Mutating an antibody Fv against a SiaC family protein

The target was a SiaC family regulatory phosphoprotein domain-containing protein from Cytophagales.

Target sequence: MLRPLHLERKPDTPAVKFDLNGTLSVAGRSLPENAESFYKPLIDWVDRYADTAEPAVTVLTIELEYFNSSSVKQILMILLKLEELHRKEGKEVQVIWSYNQDDELMEMKGREMESLIDLPFSMQAYSL

Starting Fv, numbered sequentially along each chain: VH: EVQLVESGGGLVKPGGSLKLSCTASGFTFSRSWMSWVRQTPEKRLEWVAFIYPDGGKTYYPDTVKGRFTISRDNAENTLYLQMSSLKSEDTAIYYCARGKDLSLSYWGLGTTLTVSS VL: DIQMTQSPSSLSASLGGRVTITCKASQDIDDSIAWYQHKPGKGPRLLIHYADILLPGIPSRFSGSGSGRDYSFSISNLEPEDVATYYCLQFKGTDSFGAGTKLELK

A model of the two together, with the target as the first chain:
């Protein structure tokens, strides 16, 4: 039985809140020493969720202040699995990419991911 | 469906100039980073130019800097490459591509520039 | 600037066989490498991102691996449509491509 996945925010790893109602979020900083190890539970959870999801709409919010290249790869893997869910009849996935308005690199990474996958993105700039 | 169609290639003498165009459809052109990449006769691929969505920043490798200018017209969904002071080593097939880094996932069919005397 | 050394420059293999192409970066690129297939008269086709992520719609007989500076691309169960030139691209820094590998069938 799939259960909600909640991880508290730490200085170098993001807060994670994956709920069965289709509200998914990753927020904070992503500088894990081993990105594969940190993200494996998230990827495994999303894989199982995509197979069994009850909600018609799933919304993933990514709000990262920082991430390294190995984290970007893991986030792309999560998005690709959610694209599989989006293709199922009666299912929809939306992505909110939230970034600091002065962070051109973070904006560029969000738009690059948008261009690689067939999911609707909402690019949301914030100010500090 | 994403489509990128290059045009404007041809035969030019050394020292000459030529302007390439690329028309885009199937995506929001004004929100996309755009690139030019060329394939030499030796089949090597070389990055040539990169431009920001609003056209405000442009980047070039040293091999073409000062001779080539990338530009865009977001109202016409068109990317340009103005080439001057052409050399024989600029002979190549020139591709328009959407993106930079990860997102060079869509390329046109190419247009051929031949520089010879 | 990051240099990509791709090898071999060409190879010939039998239908149903397996081939491996390598790219070595001049510095650590942290999996920031993509693999492209290019056939004459068509634009390059992106097959693999971030060293080993297979794009949707790309056959599973294509694969990638590696880390740090050393990366490999493999095709198993070779088919006639796999005749092409293959390129790696690093995107850790300013984009640069490997020299390409021409694949032919015996």
């Amino acid at each position: 039985m799939l259960r909600p996945l909640h991880l508290e925010r730490k200085p170098d790893t993001p807060a994670v809140k994956f709920d069965l109602n289709g509200t998914l979020s990753v927020a904070g900083r992503s500088l894990p020493e081993n990105a594969e190890s940190f993200y494996k539970p998230l990827i495994d959870w999303v894989d199982r969720y995509a197979d069994t999801a009850e909600p018609a709409v799933t919304v993933l919010t990514i709000e990262l202040e920082y991430f390294n290249s190995s984290s970007v790869k893991q986030i792309l893997m999560i998005l690709l699995k959610l694209e599989e869910l989006h293709r199922k009849e009666g299912k929809e996935v939306q992505v909110i990419w939230s970034y600091n308005q002065d962070d051109e690199l973070m904006e560029m990474k969000g738009r690059e991911m948008e261009s690689l996958i067939d999911l609707p993105f909402s690019m949301q700039a914030y100010s500090l | 469906e994403v489509q990128l169609v290059e045009s404007g290639g041809g035969l030019v003498k050394p020292g000459g100039s030529l302007k390439l165009s690329c028309t885009a459809s199937g995506f929001t052109f004004s929100r996309s980073w755009m690139s030019w990449v060329r394939q030499t006769p030796e089949k090597r691929l070389e990055w040539v130019a990169f431009i920001y969505p609003d056209g405000g920043k442009t980047y070039y490798p040293d091999t073409v800097k000062g001779r080539f200018t990338i530009s865009r017209d977001n109202a016409e969904n068109t990317l340009y490459l103005q080439m001057s002071s052409l050399k024989s080593e600029d002979t190549a097939i020139y591709y328009c591509a959407r993106g930079k880094d990860l997102s060079l996932s869509y390329w046109g069919l190419g247009t051929t520039l031949t520089v010879s005397s | 600037d990051i240099q990509m050394t791709q090898s071999p420059s060409s190879l010939s293999a039998s239908l149903g066989g397996r081939v491996t192409i390598t790219c070595k970066a001049s510095q650590d690129i942290d999996d920031s490498i993509a693999w492209y297939q290019h056939k004459p008269g068509k634009g390059p086709r992106l097959l693999i991102h971030y060293a080993d992520i297979l794009l949707p719609g790309i056959p599973s007989r294509f694969s990638g691996s590696g880390s740090g500076r050393d990366y490999s691309f493999s095709i198993s169960n070779l088919e006639p449509e796999d005749v092409a030139t293959y390129y790696c691209l690093q995107f850790k820094g300013t984009d640069s491509f490997g020299a390409g590998t021409k694949l032919e069938l015996k």

All structures and binding effects described here were predicted by computation, not measured.

Heavy P53N was predicted to be deleterious relative to the starting design. In CDR-H2, the proline had made no steady contact, and the asparagine only grazed target Glu107. Heavy Lys57 gained packing against target Glu104, so the contacts did not explain the decline. The mutation was dropped.

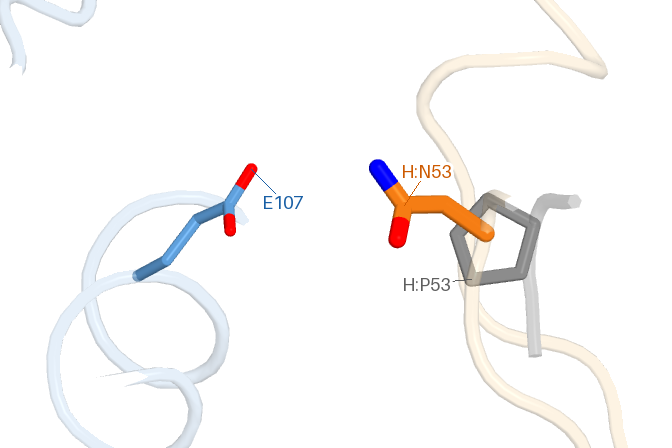
Heavy P53N near target Glu107, with the old side chain in gray, the new one in orange and target residues in blue. In every panel, a dashed line is a polar contact in that particular model; the text follows the consensus of the predictions, so the two can differ.

Heavy S105R was far more likely to bind, by the model. The CDR-H3 serine had only brushed target Ser115 and Leu116. Arginine formed a salt bridge with target Glu83, packed against Leu116 and hydrogen-bonded to its backbone. Heavy Lys100 also paired with target Glu112, and light Pro56 gained contact with target Glu83 and Glu84. The longer reach and positive charge apparently outweighed the nearby like charge of target Arg87. This became the best design so far.

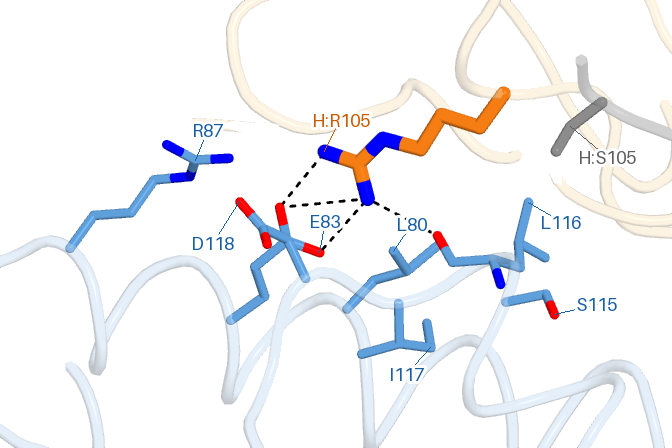
Heavy S105R with target Glu83, Arg87, Leu116 and their neighbors.

Light Y50R was predicted to destabilize the complex and was not kept. Like the CDR-L2 tyrosine, arginine lay against target Val72, Lys73 and Leu76, but the backbone hydrogen bond to Lys73 disappeared. A positive charge probably suited this lysine and its greasy neighbors less well than a ring did, despite two new hydrogen bonds elsewhere.

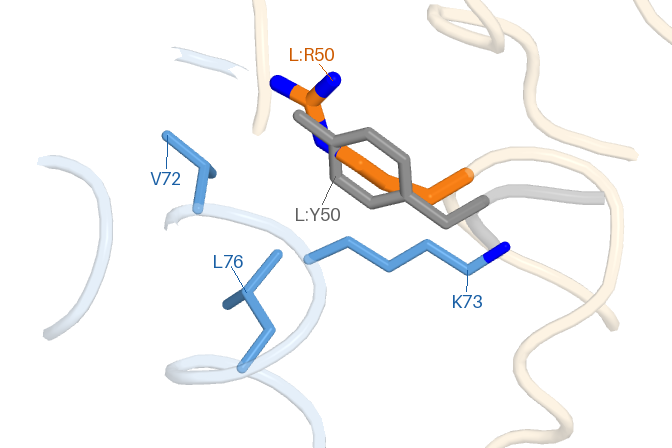
Light Y50R with target Val72, Lys73 and Leu76.

Heavy P53L came out neutral in the prediction. Leucine packed against target Arg111, where proline had had no steady partner, but the added contact brought no clear benefit. Proline stayed.

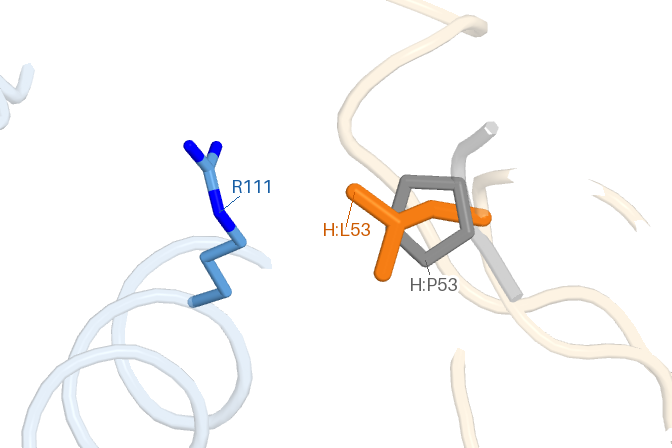
Heavy P53L beside target Arg111.

Light D52Q + P56K was much less likely to bind, by the model, and was discarded. In CDR-L2, Asp52 had formed a salt bridge with target Lys73, and Pro56 had rested on target Leu80, Glu83 and Glu84. The variant could not be placed reliably on the target, so its contacts were unknown. Losing the charge pair, the rigid proline or both could have been responsible.

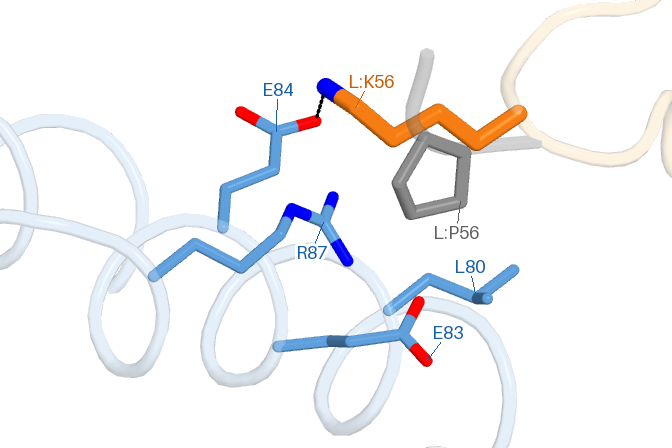
Light P56K with target Leu80, Glu83, Glu84 and Arg87.

Heavy S32I was predicted to stabilize the complex. The CDR-H1 serine had hardly reached target Ser115, whereas isoleucine packed against both Glu114 and Ser115. The larger, branched side chain probably filled space along this helix. It joined heavy Arg105 in the best design so far.

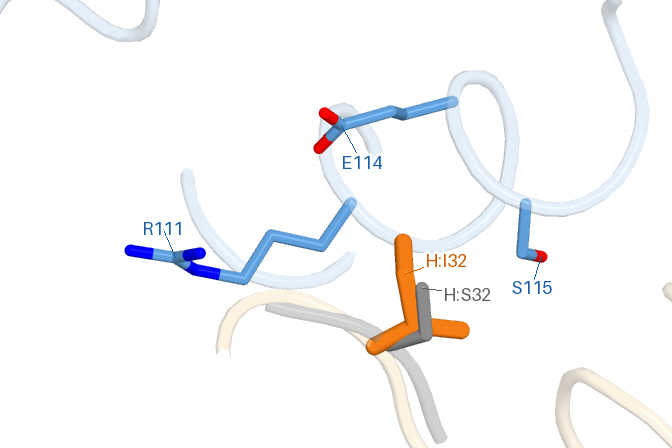
Heavy S32I with target Arg111, Glu114 and Ser115.

Heavy Y52D + R105Y was predicted to be strongly deleterious. Heavy Tyr52 had made glancing contact with target Met108, and aspartate found no steady partner. Tyrosine at heavy 105 still packed against target Leu116 but lost the hydrogen bond to its backbone and the salt bridge to Glu83. Those losses were a plausible cause, although the aspartate's share could not be separated. Neither mutation was kept.

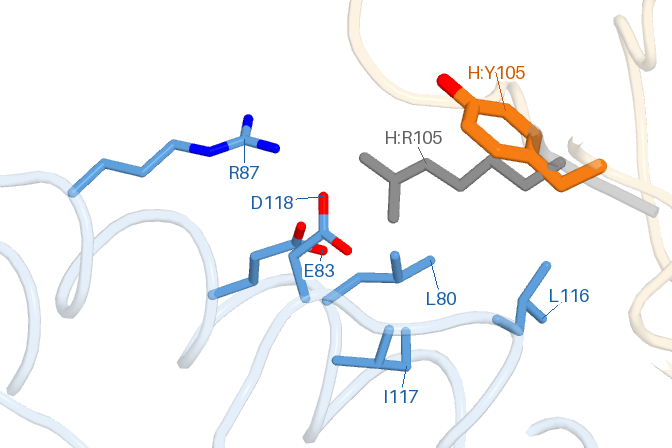
Heavy R105Y with target Glu83, Arg87, Leu116 and their neighbors.

Heavy P53N, now alongside heavy Ile32 and Arg105, was predicted to be neutral. Proline still lacked a steady contact, and asparagine merely skimmed target Arg111. With so little at stake on either side, proline remained.

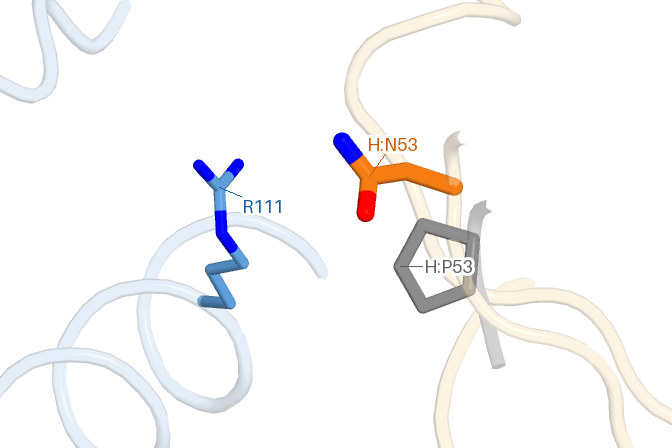
Heavy P53N beside target Arg111.

Light Y50L made binding less likely, by the model. Leucine preserved the backbone hydrogen bond to target Lys73 and the packing against Lys73 and Leu76, but no longer reached Val72. Light Ile53 picked up target Leu76 without making up the difference. Since arginine had also fallen short, the site seemed to prefer a broad, uncharged ring, and tyrosine was retained.

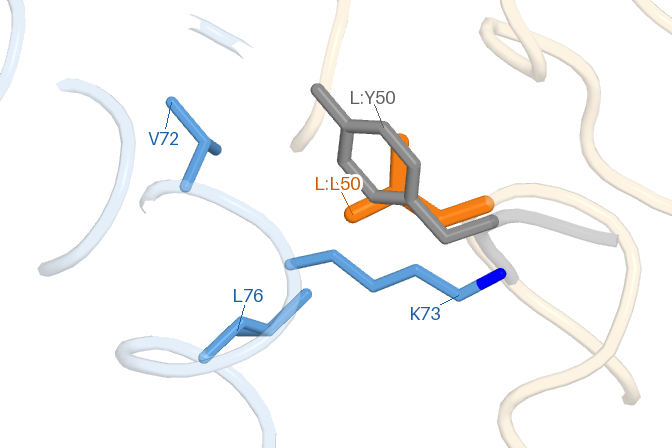
Light Y50L with target Val72, Lys73 and Leu76.

Heavy W33F + K100G was predicted to be beneficial. In CDR-H1, phenylalanine kept tryptophan's packing against target Met108, Arg111 and Glu112 and added a backbone hydrogen bond with Ser115. In CDR-H3, glycine only brushed target Glu112, as the lysine had by then. Heavy Tyr52 now packed against target Met108, and heavy Asp101 gained packing and a backbone hydrogen bond with target Glu112, while heavy Arg98 lost its packing on target Ser115. Smaller residues may have let the loops settle closer, but neither mutation could be credited alone. Both entered the best design so far.

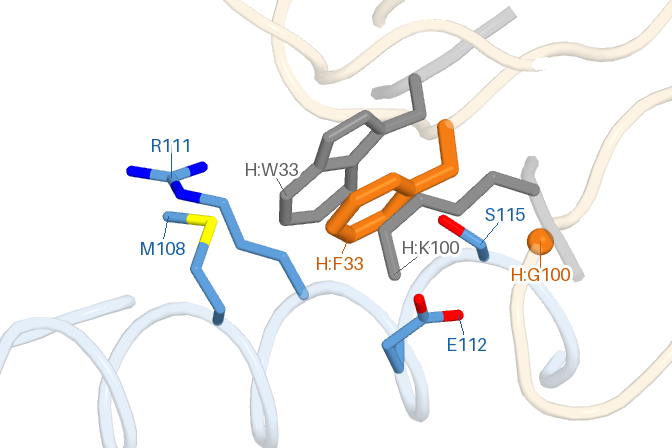
Heavy W33F + K100G with target Met108, Arg111, Glu112 and Ser115.

In this new background, heavy P53N left predicted binding about the same. Proline now packed against target Arg111, and asparagine loosened that to a light touch, while heavy Leu102 lost target Met113. Neither contact appeared decisive, and the mutation was set aside.

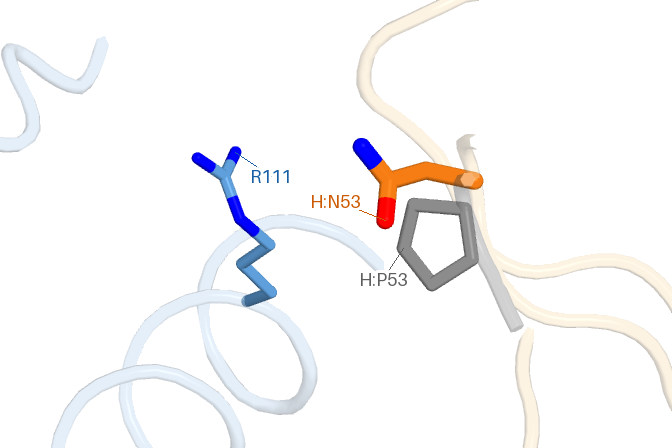
Heavy P53N next to target Arg111.

Heavy R31L + F33M was predicted to destabilize the complex. Heavy Arg31, though close to the like charge of target Arg111, had packed and formed a salt bridge with Glu114 and hydrogen-bonded to the backbone of Phe121. Leucine barely reached Arg111 and Glu114. Methionine at heavy 33 held on to target Arg111 and Glu112 but lost Met108 and the Ser115 hydrogen bond. Either mutation might have contributed, and both were dropped.

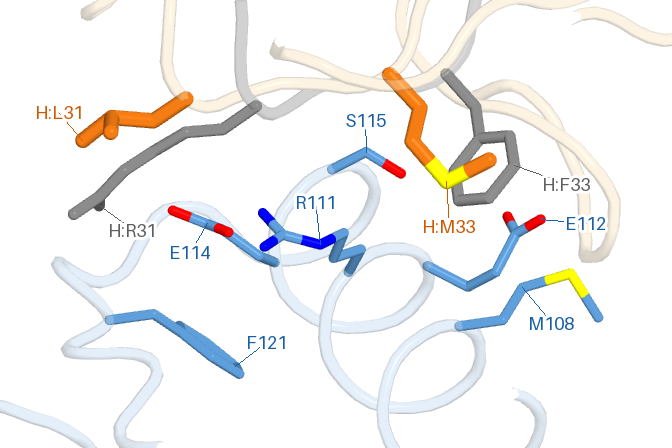
Heavy R31L + F33M with target Met108, Arg111, Glu112, Glu114, Ser115 and Phe121.

Heavy F33N + D101S was also less likely to bind, by the model. Asparagine traded the ring's packing and the Ser115 hydrogen bond for a hydrogen bond to target Glu112. Serine kept the aspartate's contacts with Glu112, removed the charge repulsion and added a hydrogen bond. That looked chemically favorable, but heavy Arg98 also lost its salt bridge to target Asp118, and the new polar contacts apparently did not compensate for the losses. The pair was not kept.

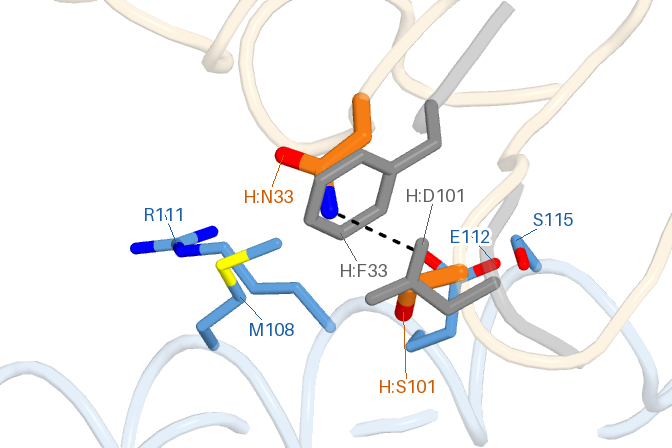
Heavy F33N + D101S with target Met108, Arg111, Glu112 and Ser115.

Heavy R31S had a neutral predicted effect. Serine gave up the salt bridge to target Glu114 and the hydrogen bond to Phe121, only grazing Arg111 and Glu114, and heavy Arg98 and Tyr106 lost contacts with target Asp118. Relief of the repulsion from target Arg111 may have offset this. Arginine stayed, but its dispensability hinted that F33M had been the costlier half of R31L + F33M.

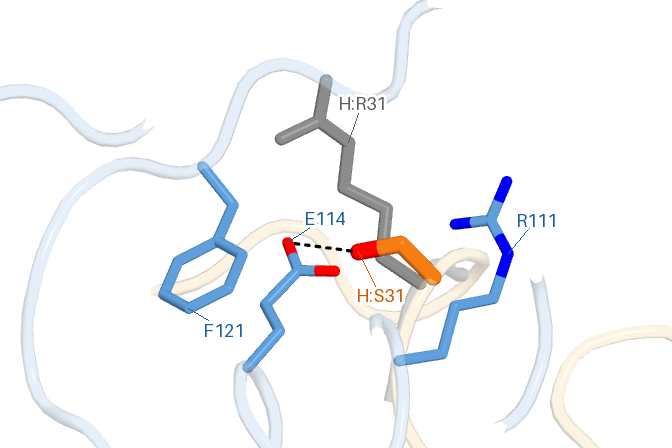
Heavy R31S with target Arg111, Glu114 and Phe121.

Heavy F33N alone was predicted to be deleterious and was discarded. Again, a hydrogen bond to target Glu112 replaced the Ser115 hydrogen bond and the packing against Met108, Arg111 and Glu112. This mutation was thus enough to cause a decline without D101S, probably because a small amide could not cover the methionine and the hydrocarbon stems of the charged side chains as a ring did.

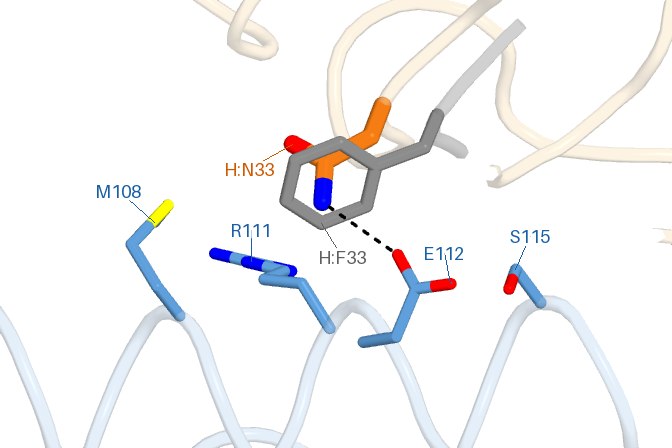
Heavy F33N with target Met108, Arg111, Glu112 and Ser115.

Heavy K57I was predicted to be neutral. The CDR-H2 lysine had only just touched target Glu104, and isoleucine made no steady contact. The lysine's salt bridge to Glu104 had come and gone across variants, suggesting a weak, peripheral interaction. Lysine was left in place.

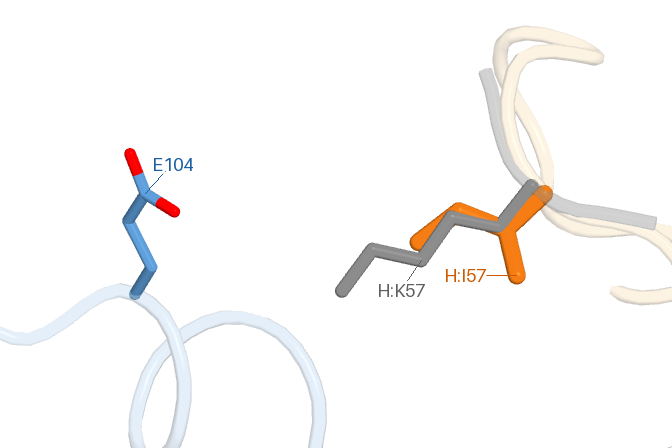
Heavy K57I near target Glu104.

The best design overall carried heavy S32I + W33F + K100G + S105R and an unchanged light chain. By the model, it was far more likely to bind than the starting design, and its interface was predicted with confidence.

Final sequence: VH: EVQLVESGGGLVKPGGSLKLSCTASGFTFSRIFMSWVRQTPEKRLEWVAFIYPDGGKTYYPDTVKGRFTISRDNAENTLYLQMSSLKSEDTAIYYCARGGDLSLRYWGLGTTLTVSS VL: DIQMTQSPSSLSASLGGRVTITCKASQDIDDSIAWYQHKPGKGPRLLIHYADILLPGIPSRFSGSGSGRDYSFSISNLEPEDVATYYCLQFKGTDSFGAGTKLELK

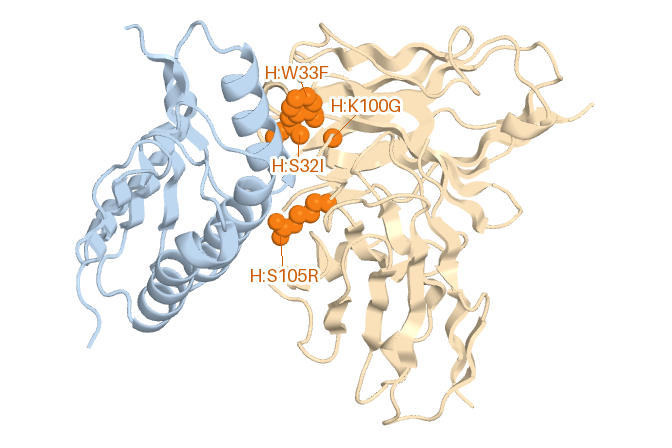
The final complex, with the target in pale blue, the binder in pale orange and the side chains that differ from the start as orange spheres.

For this target, the predictions favored arginine at heavy 105, bridging target Glu83 and the Leu116 backbone, and isoleucine at heavy 32, packed against target Glu114 and Ser115. They favored an aromatic ring at heavy 33 over target Met108, Arg111 and Glu112, with phenylalanine best when accompanied by glycine at heavy 100. On the light chain they preferred tyrosine at 50, covering target Val72, Lys73 and Leu76. Light Asp52, paired with target Lys73, and light Pro56, on target Leu80, Glu83 and Glu84, were best left alone, though they were only tested together.

Heavy 31, 53 and 57 offered no predicted gain from the residues tried. The changes to avoid were swapping the rings at heavy 33 or light 50 for non-aromatic side chains and, probably, giving up the arginine at heavy 105.